# Fitting a minibinder to the Volvox sexual inducer

A lone tryptophan sits among the strands of this binding site, which is rimmed by loops carrying both charged and greasy side chains. The target is the sexual inducer glycoprotein of Volvox carteri, and its partner is a helical minibinder of 80 residues.

Target sequence: SLLAVCLVFMAVGLCTGQIVDVKFPSCRCERELTPFAIKSAATQLTSRNPGVVNLYCFEIGIVNSGSGACYTEPASQNLSKVSVYAQAAQRDRLSAFGVLLAGAPVSNMTYLTPRWDSLNMTTISNLNFSKTQANGTRICLELFKPTTINEFCEREGASGSFCWVALFNDNNCVPPNSTVVISKRLCCPRFQSFLSP

Starting binder: MLTEKDIKRAEELLKEAEKPDGYLKFAENSEVISEAIDLFEKLARAAGQSEFADKKVEKLKYQSVSDVFMKLRAALKAVR

Modelled complex:
Amino acid sequence: SLLAVCLVFMAVGLCTGQIVDVKFPSCRCERELTPFAIKSAATQLTSRNPGVVNLYCFEIGIVNSGSGACYTEPASQNLSKVSVYAQAAQRDRLSAFGVLLAGAPVSNMTYLTPRWDSLNMTTISNLNFSKTQANGTRICLELFKPTTINEFCEREGASGSFCWVALFNDNNCVPPNSTVVISKRLCCPRFQSFLSP
Amino acid sequence: MLTEKDIKRAEELLKEAEKPDGYLKFAENSEVISEAIDLFEKLARAAGQSEFADKKVEKLKYQSVSDVFMKLRAALKAVR
């Protein structure tokens, strides 16, 4: 049936560019704006072991004005968790997460053991960053060579060298179908961050 | 309804959004976000995906800038 639908739309060129929604993050949360964002430019830094690992970083920025329930939610005034959308087949390529505070030299990066909320979501939790602490902080992927973000990050077939990164106001990943009552509004805006144009 | 100016404007916005601070800059500019959503709708309708556009346009008003520009990019690709 998908093939039949494709054949009908091929005359107008729709099949190759079909608009689809990305299935990330896979936690029960609203993908609405909070004060925390990821900058659109990702960077590659010199890793601590340049012959062994590549190091790719996503920079947190602050949205200084906004509206809506997730933007004003008290829990959203701190950053709890960061997740990156990864290909399940590439999980063993992630050597470490890095956290580098704004203005710190790369030598001061904190390296953390990777954790996974699901096959496709690698996560740093328990950050508890204020807006001031988060602003300019870089969250980094340390990947065993020759792996780059092109192979590591899941893009659901989209072209480009980018990763989806989600920023959470909660440390837990409540299953998306859960009916558990939770008093705070769970918020998880997501961002594409691109390695060089 | 979809014009060459619309396509050029969508391409321009996407290039600006991919600059280092583009998403943060646009997140604070409701006029640009509204324009991007309007362009997404025009492109999606031109690509024959009006039902998808109808479901997403209202939701996009509350989503992150990356969601808006991801949809805009996908809709632009669908038209070409």

All structures and binding outcomes here are computed, and none has been measured. Each round makes one or more swaps in the incumbent, the best design so far.

## Round 1: Y23F

Binder Tyr23, in helix 2, rests against target Ser40 and Gln192. Is Y23F predicted to be beneficial, detrimental or neutral?

Prediction: Neutral, so tyrosine stays. Phenylalanine keeps both neighbors and reaches target Phe194, while binder Arg73 loses its hydrogen bond to Gln192. Gains and losses may cancel.

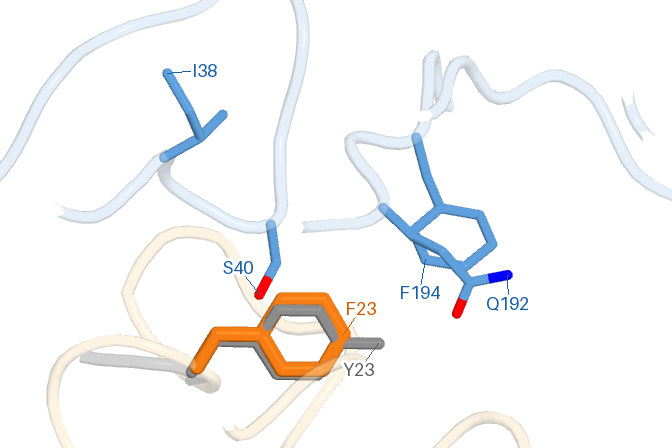
Y23F, with the old side chain gray, the new one orange, and target Ile38, Ser40, Gln192 and Phe194 blue. In every panel, a dashed line is a polar contact in that particular model; the text follows the consensus of the predictions, so the two can differ.

## Round 2: A17S, S66F and R73F

In binder helix 1, the Ala17 backbone hydrogen-bonds to target Ser40. In helix 5, Ser66 touches target Phe191 and bonds to the backbone of Gln192, a residue Arg73 also engages. Claim: this triple swap makes a better predicted binder. Agree or disagree?

Prediction: Disagree; it binds far worse and is discarded. No reliable pose emerges, and the blame cannot be assigned to one swap.

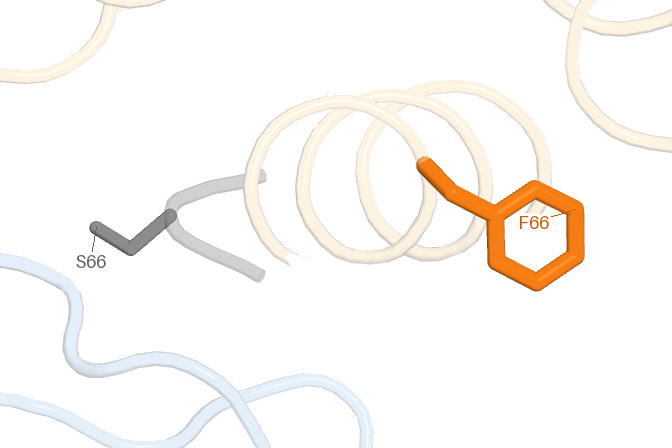
S66F, with the old binder laid onto the new pose and no target residue near enough to draw.

## Round 3: K19L

Binder Lys19, in a loop, hydrogen-bonds to target Ser40 through its backbone. Could K19L give a tighter modelled hold?

Prediction: Yes, a tighter hold, and Leu19 is kept. The bond persists, the binder's Glu18 backbone also engages Ser40, and binder Tyr23 bonds to the target's Gln192 backbone. Leucine adds no contact itself, so it may help by settling the loop.

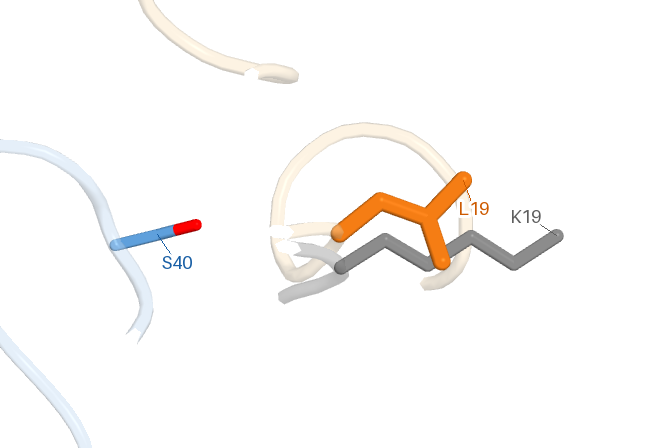
K19L beside target Ser40.

## Round 4: F52V

Binder Phe52, in helix 4, leans on target Ile19. True or false: F52V strengthens predicted binding?

Prediction: False; binding probably weakens, so Phe52 stays. Valine still reaches Ile19, but the hydrogen bonds just gained by binder Glu18 and Tyr23 disappear. Any cost may be indirect.

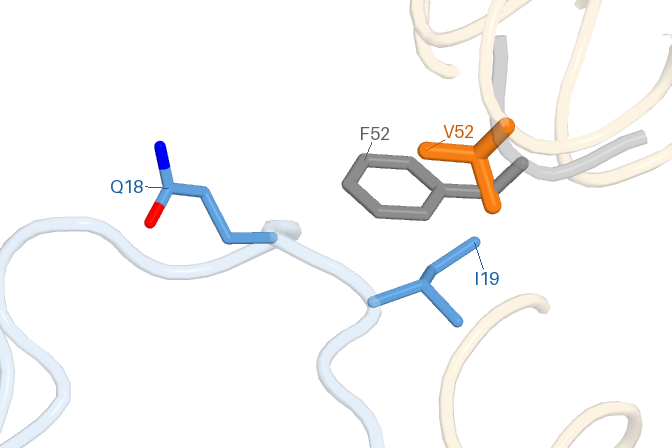
F52V beside target Gln18 and Ile19.

## Round 5: M70F and A74Q

In binder helix 5, Met70 touches target Trp164 and Ala74 touches target Ile19. Does this pair of swaps rate as positive, negative or null for computed affinity?

Prediction: Positive, and both are carried forward. Phe70 meets target Val22, Trp164 and Gln192, while Gln74 keeps Ile19 and bonds to the target's Val20 backbone. Aromatic packing, the added hydrogen bond or both could be responsible.

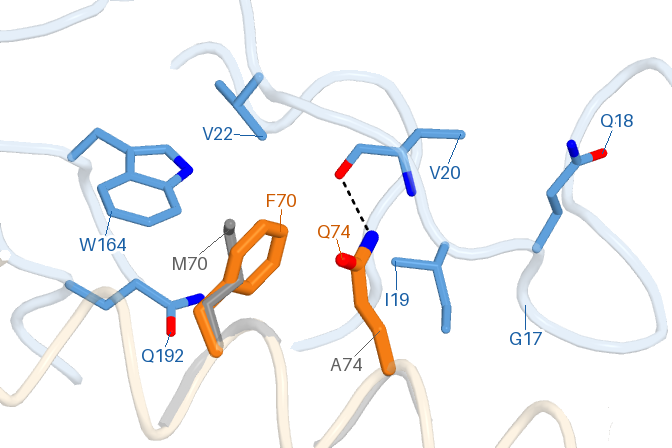
M70F and A74Q among target Ile19, Val20, Val22, Trp164 and Gln192.

## Round 6: E28Q

Binder Glu28, in helix 2, lies against target Asn64 and hydrogen-bonds to its side chain and backbone. Which label fits the modelled effect of E28Q: beneficial, detrimental or neutral?

Prediction: Detrimental, so the incumbent stands. Glutamine keeps the hydrogen bonds but loses the packing, a small change that does not clearly explain the result.

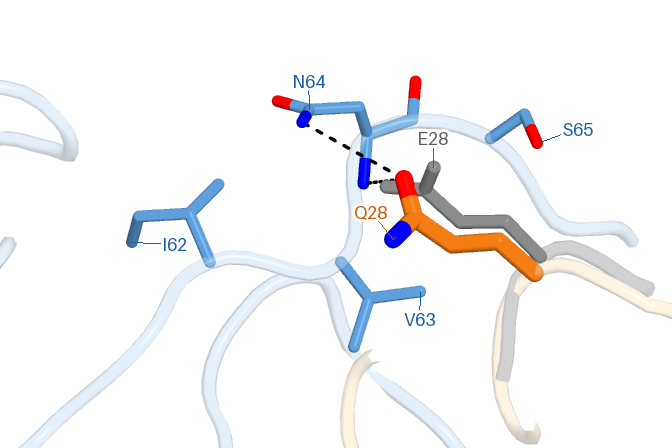
E28Q beside target Ile62, Val63, Asn64 and Ser65.

## Round 7: Q49E and A78L

Binder loop residue Gln49 touches target Gln18 and Ile19, bonding to the latter's backbone. Ala78, in binder helix 5, grazes target Thr16 and Gly17. Claim: these swaps improve predicted binding. Agree or disagree?

Prediction: Disagree; it binds far worse, and both are dropped. No dependable pose is found. Glutamate lacks glutamine's hydrogen-bond donor and leucine adds bulk, so either might be at fault.

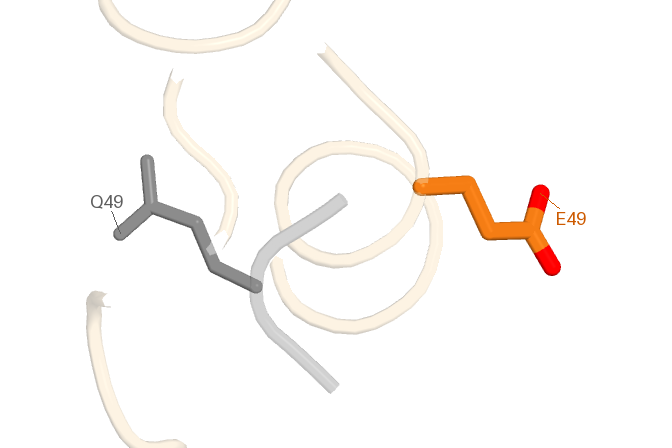
Q49E, with the old binder overlaid on the new pose and no target residue within drawing range.

## Round 8: Y23F, E28K and F52V

Binder Tyr23 contacts target Ser40 and the Gln192 backbone, Glu28 bonds to target Asn64, and Phe52 meets target Ile19. Could swapping all three tighten the computed hold?

Prediction: No, the hold stays similar, and none is kept. Phe23 touches target Ser40, Gln192 and Phe194, Val52 retains Ile19, and Lys28 finds no lasting partner. The bonds to Asn64 appear dispensable in this combination.

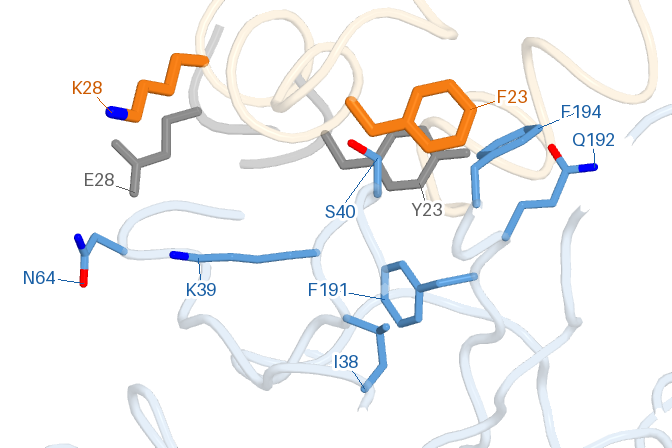
Y23F and E28K with target residues including Ser40, Asn64, Gln192 and Phe194.

## Round 9: S64A

Binder Ser64, in the loop before helix 5, bonds to the target's Arg190 backbone and touches Phe191. True or false: S64A strengthens modelled binding?

Prediction: True, binding improves, and Ala64 joins the incumbent. It nestles against target Pro189 and Phe191 and forms a backbone-to-backbone hydrogen bond with target Arg31. A small nonpolar group may seat this loop better than a hydroxyl does.

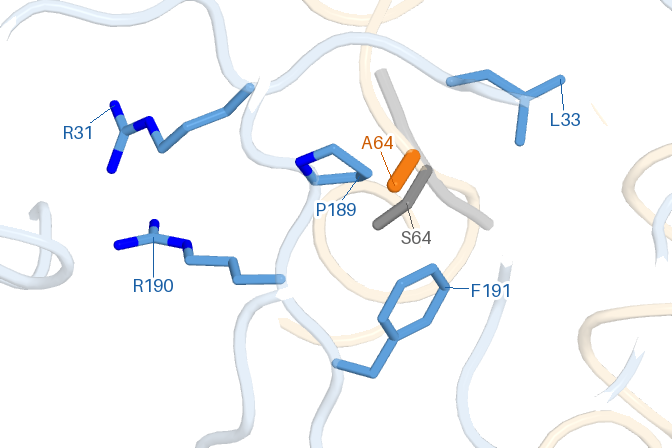
S64A among target Arg31, Leu33, Pro189, Arg190 and Phe191.

## Round 10: Q49D

Binder Gln49 now bonds to the backbones of target Gly17 and Ile19, and rests on the latter. Is Q49D positive, negative or null for expected affinity?

Prediction: Strongly negative, so Gln49 stays. Aspartate only brushes target Gln18 and Ile19. Shorter, charged and unable to donate a hydrogen bond, it probably cannot replace the amide. This also casts suspicion on the earlier Q49E.

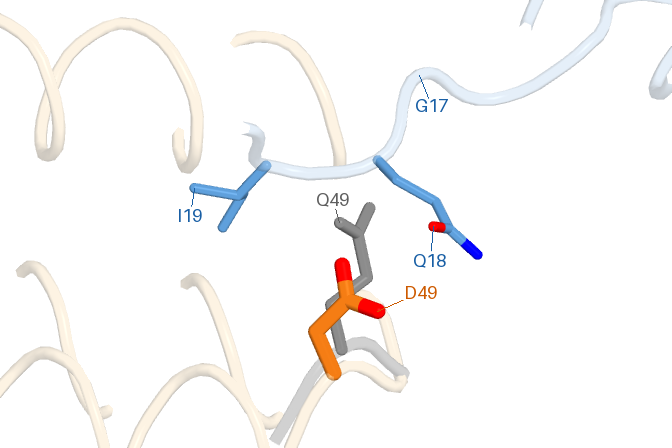
Q49D beside target Gly17, Gln18 and Ile19.

## Round 11: F52V, A64S and F70G

Binder Phe52 touches target Ile19; Ala64 meets target Arg31, Pro189 and Phe191; and Phe70 covers target Val22, Trp164 and Gln192. Is this trio of swaps predicted to be beneficial, detrimental or neutral?

Prediction: Severely detrimental, and the incumbent remains. The variant has no trustworthy pose. Glycine removes a ring and tends to destabilize helices, but the other swaps are suspects too.

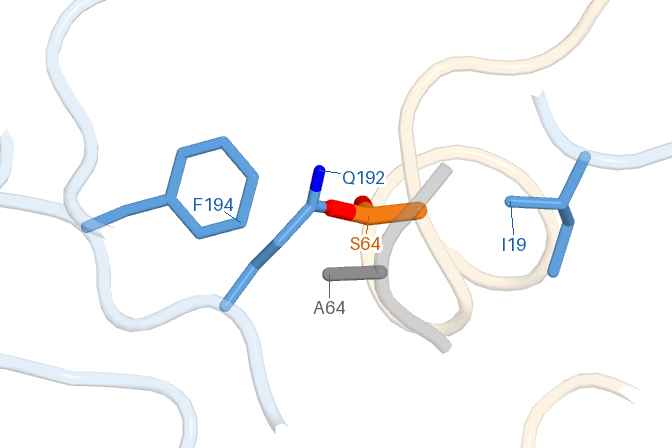
A64S, with the old binder laid onto the new pose, and target Ile19, Gln192 and Phe194.

## Round 12: K71F

Binder Lys71, in helix 5, bonds to the target's Val20 backbone. Claim: K71F makes a better computed binder. Agree or disagree?

Prediction: Agree, it binds better, and Phe71 is adopted. The ring lies against target Asp21, which regains a salt bridge with binder Lys56. Lys71 sat near target Arg190 in the starting design, so removing its positive charge may be what helps.

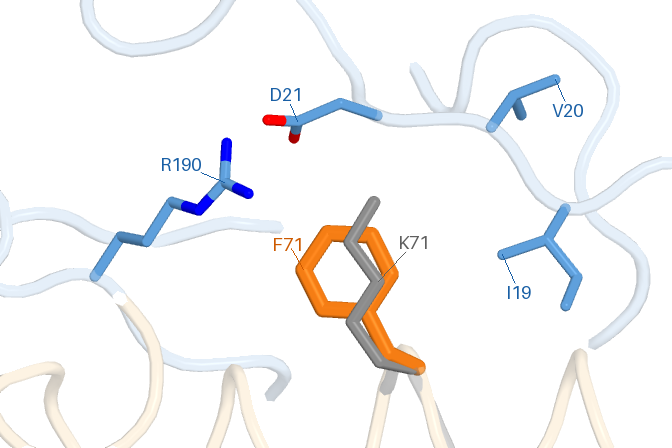
K71F among target Ile19, Val20, Asp21 and Arg190.

## Round 13: E28Q, F52V and Y62H

Binder Glu28 contacts target Val63 and Asn64, and Phe52 contacts target Ile19. Tyr62, in binder helix 4, touches target Glu32 and pairs backbones with Leu33. Could these swaps tighten the predicted hold?

Prediction: Yes, slightly, and all three go forward. His62 and Val52 preserve the old contacts, while Gln28 only skims the target. E28Q alone was unfavorable and F52V probably so, but the incumbent has since changed, so His62 cannot take the credit. The contacts leave this gain unexplained.

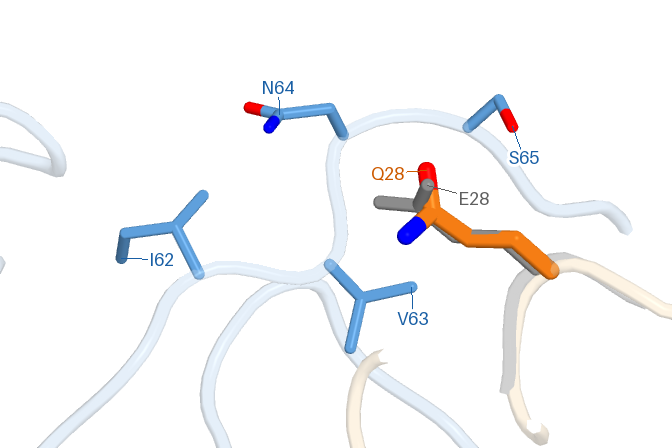
E28Q near target Ile62, Val63, Asn64 and Ser65.

## Round 14: Q63R

Binder loop residue Gln63 rests against target Arg31. True or false: Q63R strengthens computed binding?

Prediction: False; binding is essentially unchanged, and Gln63 stays. Arginine keeps the contact but brings positive charge near target Arg31 and Arg190, and binder Ala64 loses its backbone bond. Water may soften the repulsion.

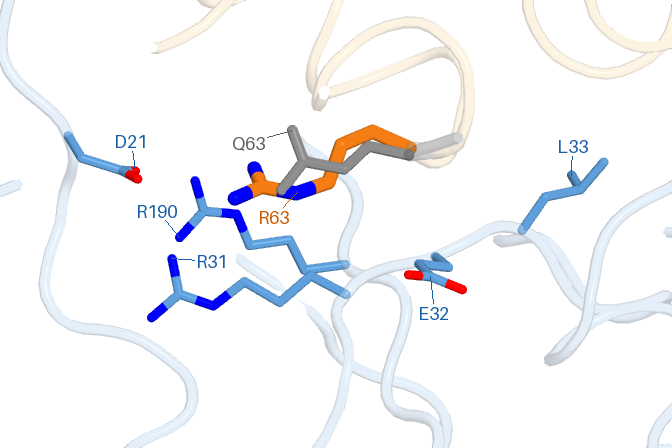
Q63R among target Asp21, Arg31, Glu32, Leu33 and Arg190.

## Round 15: F71N

Binder Phe71 now touches target Ile19 and Asp21. Does F71N rate as positive, negative or null for modelled affinity?

Prediction: Null, most likely, so Phe71 remains. Asparagine hardly reaches target Ile19 and Val20, which suggests that round 12 owed more to losing lysine than to gaining a ring.

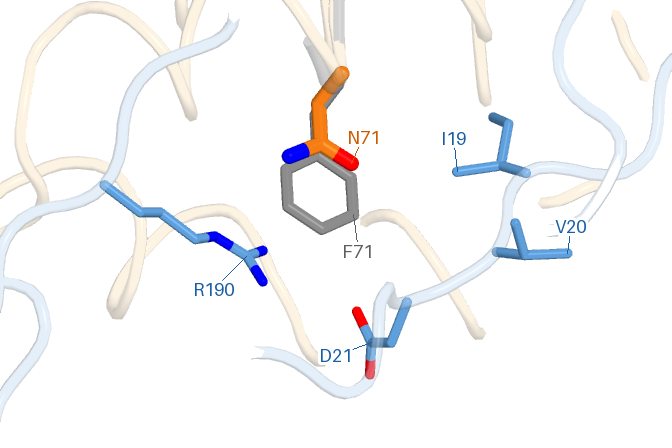
F71N near target Ile19, Val20, Asp21 and Arg190.

## Round 16: K56H

Binder Lys56, in helix 4, forms a salt bridge with target Asp21. Is the expected effect of K56H beneficial, detrimental or neutral?

Prediction: Neutral, and Lys56 stays. Histidine makes only glancing contact with Asp21, so the bridge seems to contribute little.

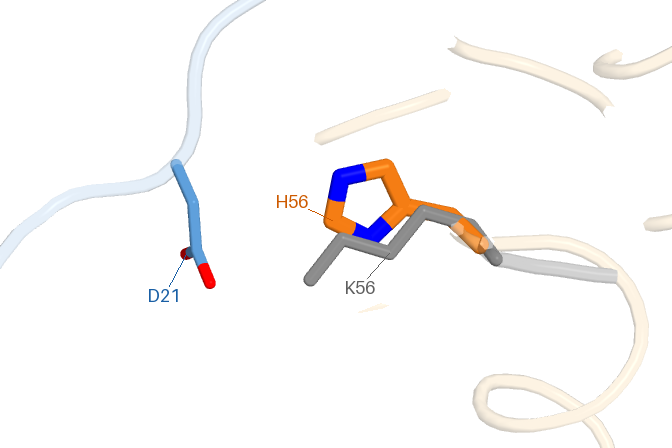
K56H beside target Asp21.

## Round 17: S66V

Binder Ser66 touches target Phe191 and bonds to the Gln192 backbone. Claim: S66V makes a better predicted binder. Agree or disagree?

Prediction: Disagree; it binds far worse, so serine is retained. Valine touches both residues but loses the bond, and binder Ala17, Glu18 and Leu19 all release target Ser40. A branched side chain may wedge the surfaces apart, and bulk could likewise have hurt with S66F.

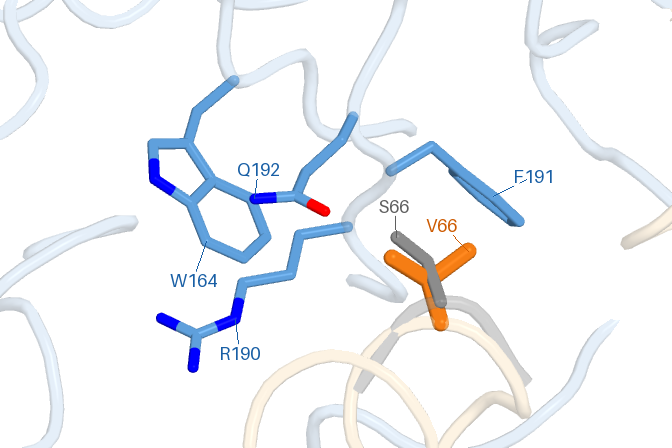
S66V among target Trp164, Arg190, Phe191 and Gln192.

## What this target wants

The best design comes from round 13 and carries K19L, E28Q, F52V, Y62H, S64A, M70F, K71F and A74Q. It is predicted to bind far better than the start, with a confidently modelled interface.

Final binder: MLTEKDIKRAEELLKEAELPDGYLKFAQNSEVISEAIDLFEKLARAAGQSEVADKKVEKLKHQAVSDVFFFLRQALKAVR

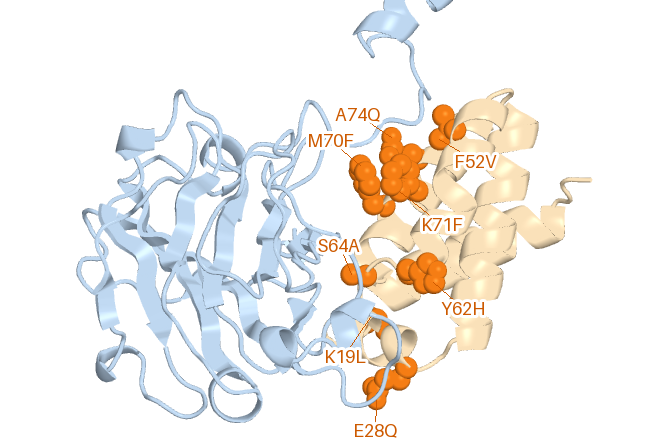
The final complex, with the target pale blue, the binder pale orange and side chains that differ from the start as orange spheres.

The predictions favor a binder that hydrogen-bonds to the target's exposed backbone. Binder Gln49 offers an amide to target Gly17 and Ile19, and the small Ser66 fits beside target Phe191 while bonding to Gln192. Single swaps at these positions cause large predicted losses.

Around those anchors, the predictions favor binder Ala64 against target Pro189 and Phe191, and Leu19 in the loop whose backbone meets target Ser40. They also favor Phe70 on target Trp164 together with Gln74 at target Val20. Binder position 71 accepts either uncharged residue tried, positions 23, 56 and 63 tolerate the swaps tested, and results at 28 and 52 depend on context.

The changes to avoid, by these predictions, are an acid at binder position 49, a bulkier nonpolar residue at 66, a return to lysine at 71 and possibly glycine at 70.